The target was a DUF971 domain-containing protein from a Chloroflexota bacterium. The site lay mostly on its β-strands, one of which offered an exposed backbone edge for a binder to pair with.

Target sequence: MSEERPRPVQIAVYRRSRVMRVGWSDEHESEHPWEHLRWNCPCAECQGEMGVPGRLRFTERLTEDQTSMVDAVEVGRYAVQPIWQDGHSTGIYSFDLLRRLCQCPECRSAAATGP

The binder was a 126-residue nanobody, numbered here sequentially rather than by an antibody scheme.

Starting sequence: QVQLQESGGGLVAAGGSLRLSCAASGNIFGIIDEGWYRQAPGKERELVASISSYGRTDYADSVKGRFTISRDNAKNTVYLAMASLKPEDTAVYYCAAIKFDGSRLVIMVDDEYDYWGQGTQVTVSS

The two are predicted to dock like this:
């Protein structure tokens, strides 16, 4: 009971506002602008792996197509996979990652206390 | 299948206050977002304020600090408290809602609302 992890109960991707909103089982709602998600894409191409820097390290700005989400699907009951207008779909965003990416005032305040 | 009924409109002097109500009835399961829109003569309908099922609120810049949206879940009613009213706030105010069928965790949503009330007139006299 005391270790129950929040789980998404609804993930809504808003086309005109260009945000993903997640309603969580602990009654929290997180909002994720599409561009912010793309900058934080967890795939190896974007972030790198094994000491090789990812493509985003060398990217100054993202194009409209790179930040336009055309679909998103649930993966493995613990992640969501956005599908972007530029054809990129290799990012698997775990629900834990989505929670860590939350930029609400409460989550921002908690993050500011770290080293 | 959702019916939205606005009330609380009327004539008020500049600087005054009104509270609009939007009662939802019918098959209301699955409403994820509700909002107030307004349309003045000759203008496009514009979003004034919105509230999510988890209580997140958003406001148009023109009403920030003067208007407050809230929801009473027990009554299935959304309120718009309007203070410091200006003649520019004169419009027909509409309640609107977005609903999903609840069969999928991830949904793609247009920001255009699918359900609308018939509107209530707010007139602010100078």
């Amino acid at each position: 009971m005391s270790e129950e992890r929040p789980r998404p109960v609804q993930i809504a991707v808003y086309r005109r506002s260009r945000v993903m909103r997640v309603g969580w089982s602990d009654e929290h709602e997180s909002e994720h602008p599409w561009e912010h998600l793309r900058w934080n894409c967890p795939c190896a191409e974007c972030q790198g792996e094994m000491g090789v820097p990812g493509r985003l390290r060398f990217t100054e700005r993202l194009t409209e197509d790179q930040t336009s989400m055309v679909d998103a699907v649930e993966v493995g009951r613990y992640a969501v996979q956005p599908i972007w207008q530029d054809g990129h779909s290799t990012g698997i965003y775990s629900f834990d990652l989505l929670r860590r990416l939350c930029q609400c005032p409460e989550c921002r305040s908690a993050a500011a206390t770290g080293p | 299948q959702v019916q939205l009924q606005e009330s609380g409109g009327g004539l008020v002097a500049a600087g005054g206050s009104l509270r609009l109500s939007c009662a939802a009835s019918g098959n209301i399961f699955g409403i994820i977002d509700e909002g107030w829109y307004r349309q003045a003569p000759g203008k496009e309908r514009e979003l004034v304020a919105s509230i999510s099922s988890y209580g997140r609120t958003d406001y148009a810049d023109s009403v920030k600090g003067r208007f407050t949206i809230s929801r009473d879940n027990a009554k299935n009613t959304v309120y718009l408290a309007m203070a410091s009213l200006k003649p520019e706030d004169t419009a027909v105010y509409y309640c609107a809602a977005i609903k999903f069928d609840g069969s999928r965790l991830v949904i793609m949503v247009d920001d255009e609302y699918d359900y609308w009330g018939q509107g209530t007139q707010v007139t602010v006299s100078s």

All structures and outcomes below were computed, and none was measured. In the starting model, the binder's CDR3 loop ran alongside the target's Ile11 to Arg15, making backbone hydrogen bonds, while CDR2 faced the target's Glu29 and its neighbors. Each mutant was built on the best design so far, called the baseline, and compared with it.

The first mutant was Arg56→Ser/Met108→Phe. The binder's Arg56, in CDR2, formed a salt bridge with target Glu31 but sat near the positive target Arg21, while Met108, in CDR3, lay against target Val13, Arg15 and Asp71. The calculation favored the pair, which became the baseline. Ser56 touched Arg21 and hydrogen-bonded to target Glu29, and Phe108 added target Val70 to the methionine's contacts. Less charge repulsion or fuller packing could explain the gain, but the two edits were not separated.

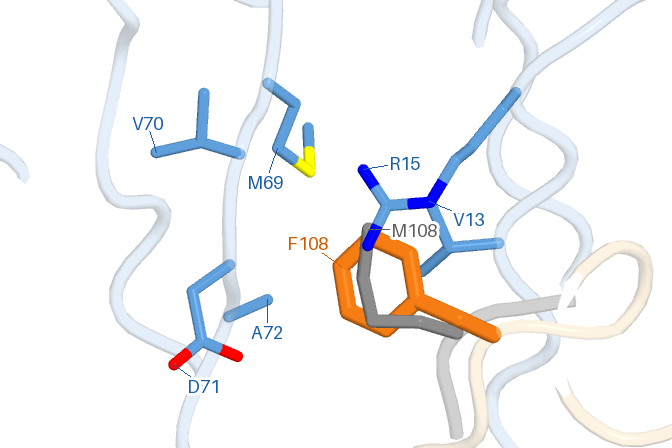
Met108→Phe is shown with the old side chain gray, the new one orange, and target residues including Val13, Arg15, Val70 and Asp71 blue. Each close-up shows one of several predicted models, with close polar atoms joined by dashes; the discussion ignores those that don't recur across predictions.

Ile107→Arg changed a CDR3 residue that rested on target Ala12 and made backbone hydrogen bonds with target Ile11 and Val13. This mutant was superior by the score and was carried forward. Arginine kept the backbone bonds and lost the Ala12 contact, while the binder's Ser53 and Tyr54 gained contacts with target Gln10. Arginine itself found no new partner, so the reason for the gain was unclear.

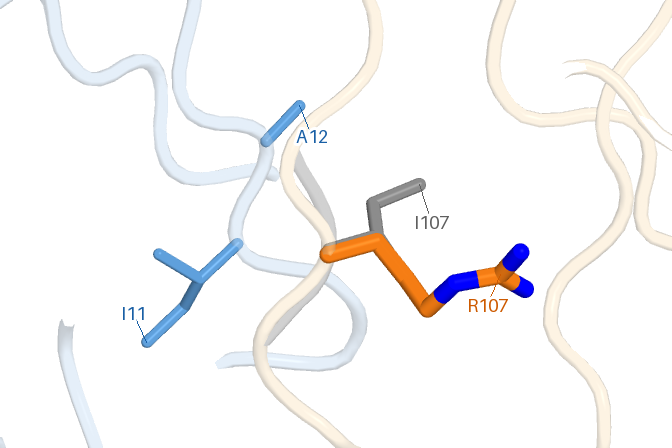
Ile107→Arg is shown beside target Ile11 and Ala12.

Val106→Gly/Arg107→Gln altered that same backbone-paired position along with its neighbor, a valine nestled against target Ile11 and Ala72. The calculation strongly disfavored the combination, and the binder could no longer be placed on the target with confidence. Glycine removes hydrophobic surface and loosens a strand, which may have undone the pairing, though the glutamine could also have contributed.

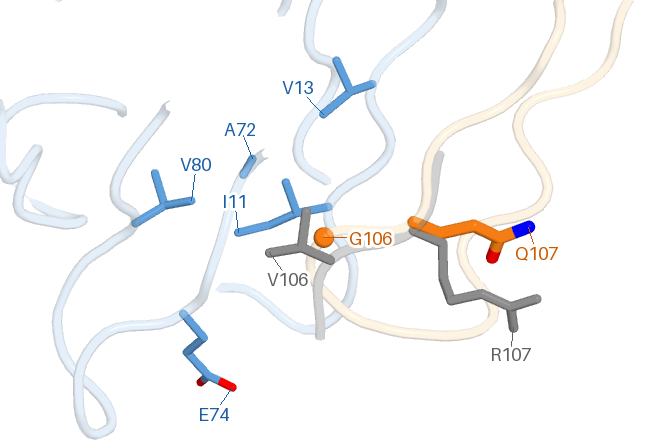
Val106→Gly/Arg107→Gln is shown with target Ile11, Val13, Ala72, Glu74 and Val80.

Farther along CDR3, Val109→Phe replaced a residue that touched target Ala12 and Tyr14 and paired with the backbone of target Val13. The result was far inferior by the score. Phenylalanine kept those contacts and added a backbone bond to target Arg15, but CDR2 lost its contacts with target Gln10 and its salt bridge to target Arg21. The bulky ring may have shifted how the whole binder sat.

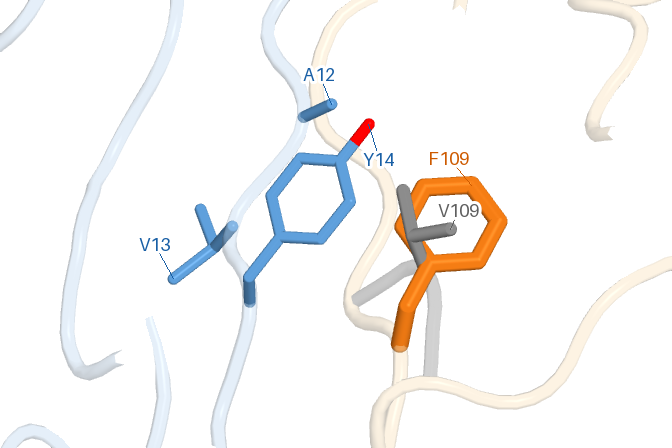
Val109→Phe is shown against target Ala12, Val13 and Tyr14.

Ser53→Gly/Val109→Pro changed the same valine together with a CDR2 serine that hydrogen-bonded to target Gln10. It was disfavored by the calculation. Gly53 had no stable contact, and Pro109 kept the valine's packing but lost the bond to target Val13. Proline has no backbone NH to donate, so it suits a paired strand poorly, but either lost bond could have mattered.

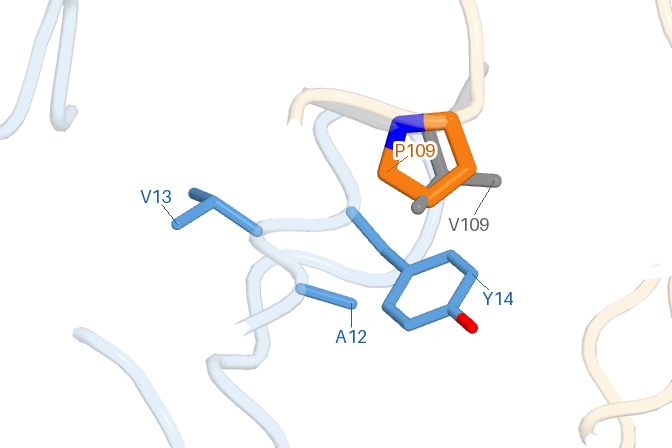
Val109→Pro is shown with target Ala12, Val13 and Tyr14.

The binder's Asp58, in CDR2, made a salt bridge with target Arg21 and a hydrogen bond with target Ser17. Asp58→Thr scored as inferior to the baseline. Threonine managed only a hydrogen bond to Arg21, suggesting that a neutral hydroxyl was a poor substitute for a negative charge beside that arginine.

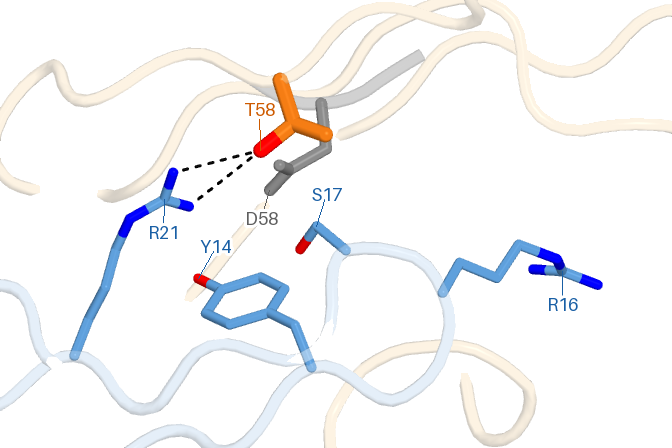
Asp58→Thr is shown among target Tyr14, Arg16, Ser17 and Arg21.

In CDR1, Ile32→Arg replaced a side chain that leaned on target Gln10. The score was essentially unchanged, and the baseline stayed. Arginine hydrogen-bonded to Gln10 and formed a salt bridge with target Glu29, but the binder's Ser53 and Tyr54 lost their hold on Gln10. The gains and losses may have canceled.

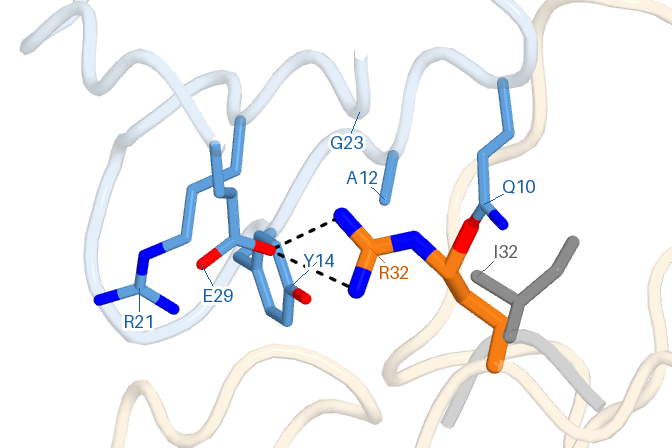
Ile32→Arg is shown with target residues including Gln10, Tyr14 and Glu29.

Ser52→Gln lengthened a CDR2 side chain that hydrogen-bonded to target Glu29. The calculation disfavored it by a wide margin. Glutamine lost that bond and lay against target Tyr14 and Arg21, while the binder's Tyr54 and Ser56 both lost contacts. The position seemed to suit a short polar residue that left its neighbors undisturbed.

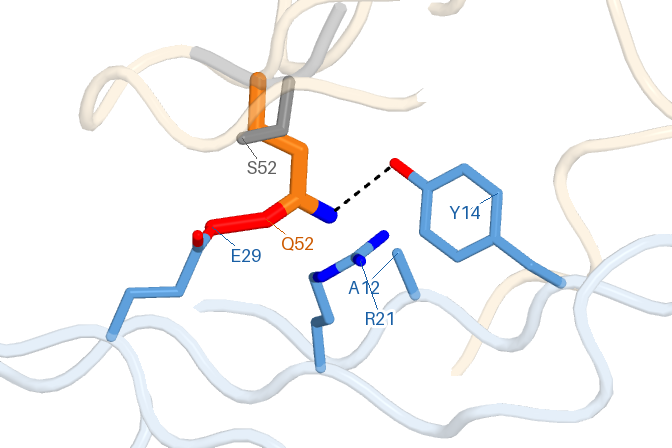
Ser52→Gln is shown near target Ala12, Tyr14, Arg21 and Glu29.

Ser52→Gly/Phe108→Tyr removed that serine's side chain and added a hydroxyl to the ring lying against target Val13, Arg15, Val70 and Asp71. By the score, this mutant was inferior. Gly52 lost the Glu29 bond and only grazed target Tyr14. Tyr108 hydrogen-bonded to Asp71 and the backbone of target Ala72 but gave up Val70. The new bonds apparently did not cover the losses, though neither edit could be blamed alone.

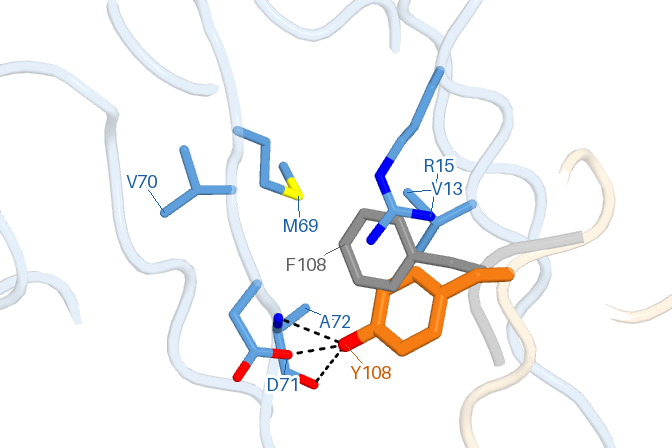
Phe108→Tyr is shown with target residues including Val13, Val70, Asp71 and Ala72.

Tyr54→Phe took the hydroxyl off a CDR2 ring that touched target Gln10, Gly23, Glu27, His28 and Glu29 and hydrogen-bonded to the backbone of target Trp24. The edit was favored by the calculation and joined the baseline. Phenylalanine lost the hydrogen bond, kept the packing and reached target Val9. Elsewhere, amid a few lost contacts, the binder's Val109 gained a backbone bond and Asp110 a salt bridge, both with target Arg15. The ring's fit probably mattered more than its hydroxyl, a group that is costly to bury.

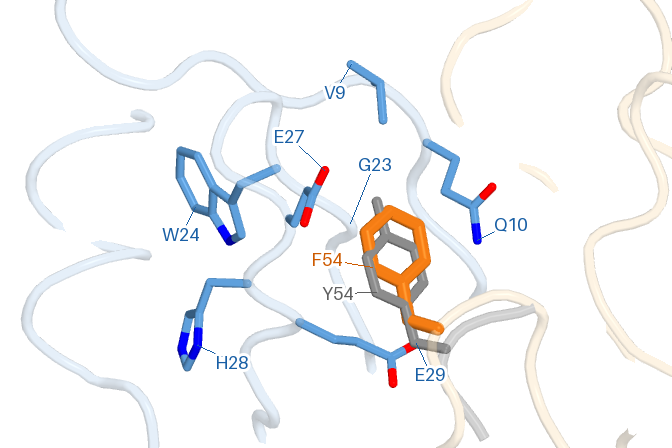
Tyr54→Phe is shown among target residues including Val9, Gln10, Trp24 and Glu29.

Val109→Ile added one carbon to the binder valine, which now touched target Tyr14 and paired with target Val13 and Arg15. It scored about level with the baseline and was not adopted. Isoleucine preserved those contacts and also touched target Ala12. Like valine, it is β-branched and comfortable in a strand, which may be why it was tolerated where phenylalanine was not.

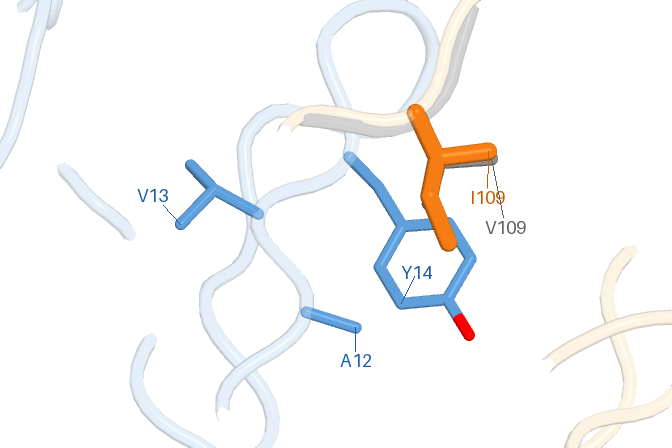
Val109→Ile is shown beside target Ala12, Val13 and Tyr14.

Gly55→Arg put a long side chain on a CDR2 residue that only brushed target Glu29. The calculation disfavored it. Arginine found no lasting partner, and the binder's Val109 and Asp110 lost their bonds to target Arg15. Glycine may have allowed a loop shape that arginine could not, though the contacts did not establish this.

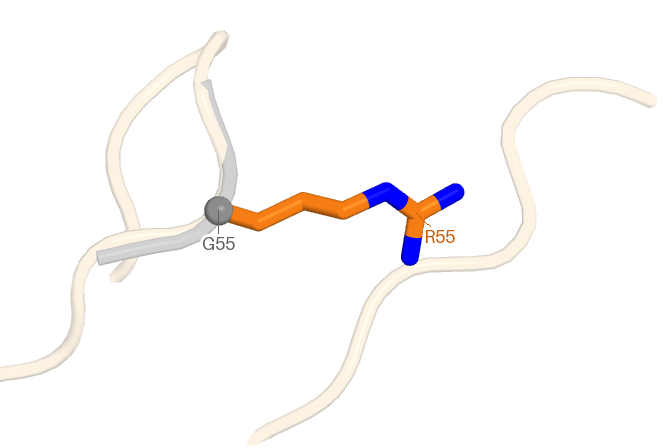
Gly55→Arg is shown with no target residue close enough to draw.

Ser56→Arg/Val106→Ile restored the original arginine in place of a serine contacting target Arg21 and Glu29, and enlarged the valine resting on target Ile11 and Ala72. This pair proved far inferior by the score. Ile106 reached further, to target Val73, Glu74 and Val80, while Arg56 lost the hydrogen bond to Glu29 and again put positive charge beside Arg21. Repulsion would fit the first mutant too, but crowding by isoleucine could not be excluded.

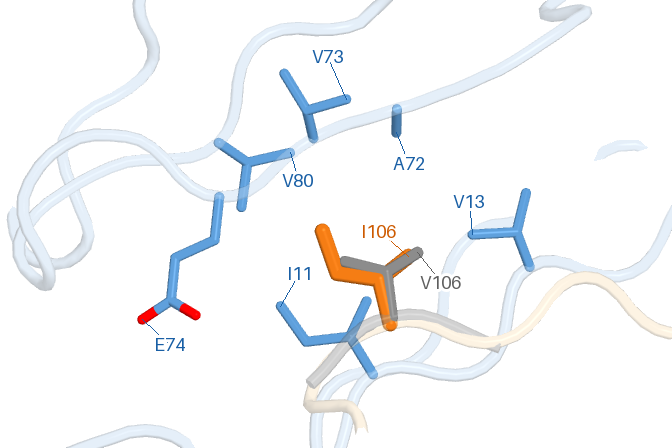
Val106→Ile is shown with target residues including Ile11, Ala72, Val73, Glu74 and Val80.

Ser103→Gly trimmed a CDR3 residue that had no consistent contact with the target. The calculation was roughly indifferent, so serine stayed. Glycine made no stable contact either, as expected for a position outside the interface.

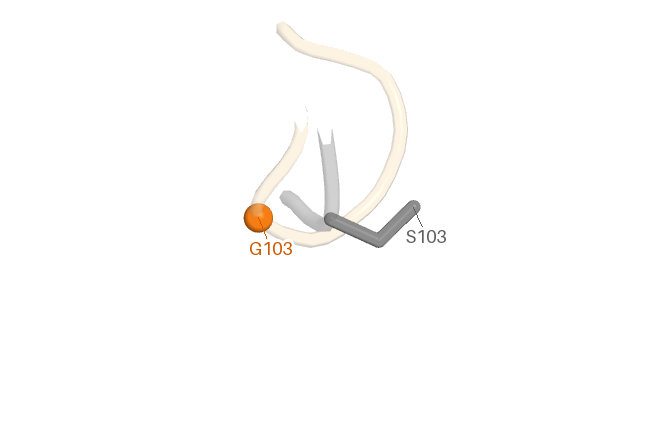
Ser103→Gly is shown with no target residue within drawing distance.

Asp58→Gly/Asp111→Tyr removed two of the binder's negative charges. Asp58 formed the salt bridge to target Arg21, whereas Asp111, in CDR3, no longer held the contacts it had in the starting model. The mutant was heavily disfavored by the calculation. Tyr111 touched and hydrogen-bonded to target Arg16, but the binder's Leu47 lost its contact with that residue, and the salt bridge vanished. The threonine result made Asp58 a likely cause, without clearing the tyrosine.

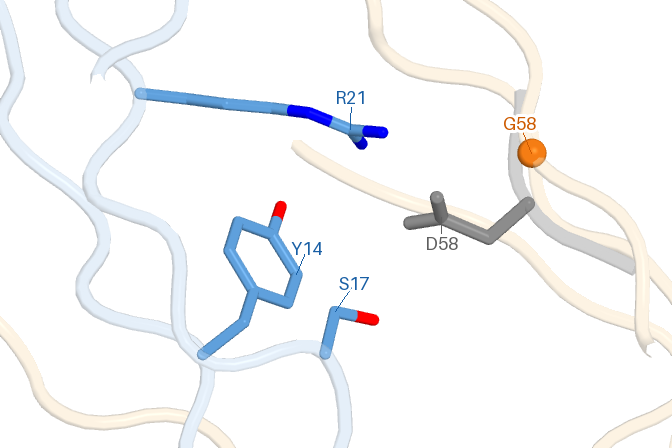
Asp58→Gly is shown near target Tyr14, Ser17 and Arg21.

Ser53→Gly, this time alone, changed the CDR2 serine that hydrogen-bonded to target Gln10. It came out inferior by the score. Glycine lost that bond with no other contact changing, which suggested that the serine was useful in itself and may have accounted for some of the earlier decline with proline.

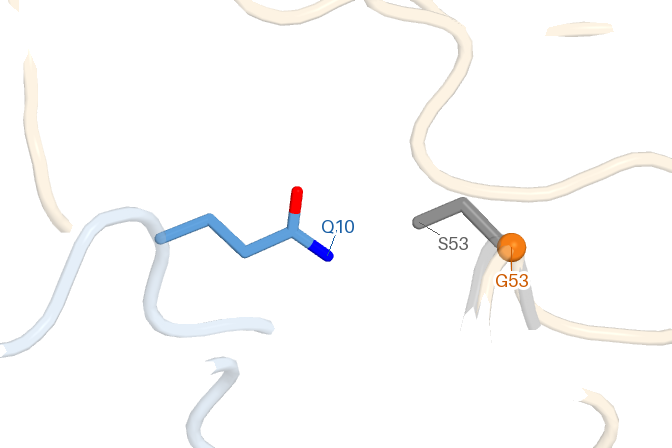
Ser53→Gly is shown beside target Gln10.

The best design overall carried Tyr54→Phe/Arg56→Ser/Ile107→Arg/Met108→Phe. It was far superior to the start by the score, and its interface was predicted with confidence.

Final sequence: QVQLQESGGGLVAAGGSLRLSCAASGNIFGIIDEGWYRQAPGKERELVASISSFGSTDYADSVKGRFTISRDNAKNTVYLAMASLKPEDTAVYYCAAIKFDGSRLVRFVDDEYDYWGQGTQVTVSS

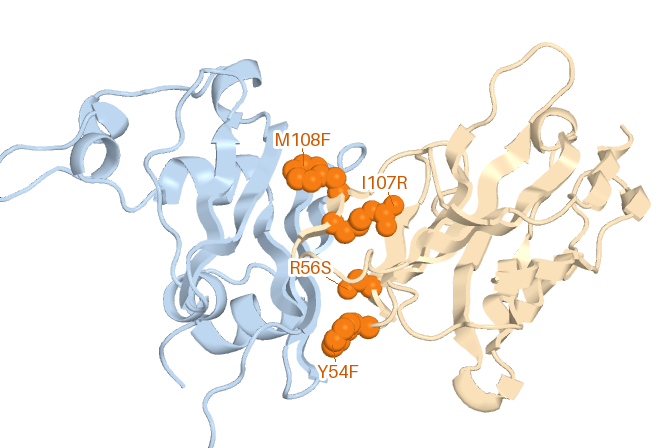
The final complex is shown with the target pale blue, the binder pale orange, and the side chains that differ from the start as orange spheres.

Against this target, the predictions favored a CDR3 strand, binder residues 105 to 109, paired with the backbone of target Ile11, Val13 and Arg15. Hydrophobic side chains lined it: Leu105, which was never varied, Val106, Phe108, and a β-branched valine or isoleucine at 109. Position 107 made its contacts through the backbone, and arginine was preferred there to isoleucine.

In CDR2, the predictions favored phenylalanine at 54, glycine at 55, small hydrogen-bonding serines at 52, 53 and 56 facing target Glu29 and Gln10, and a negative charge at 58 opposite target Arg21. They argued against glutamine at 52, a large ring at 109 and the loss of Asp58. On the less certain evidence of paired edits, they also argued against a positive charge at 56 and against glycine or proline within the CDR3 strand.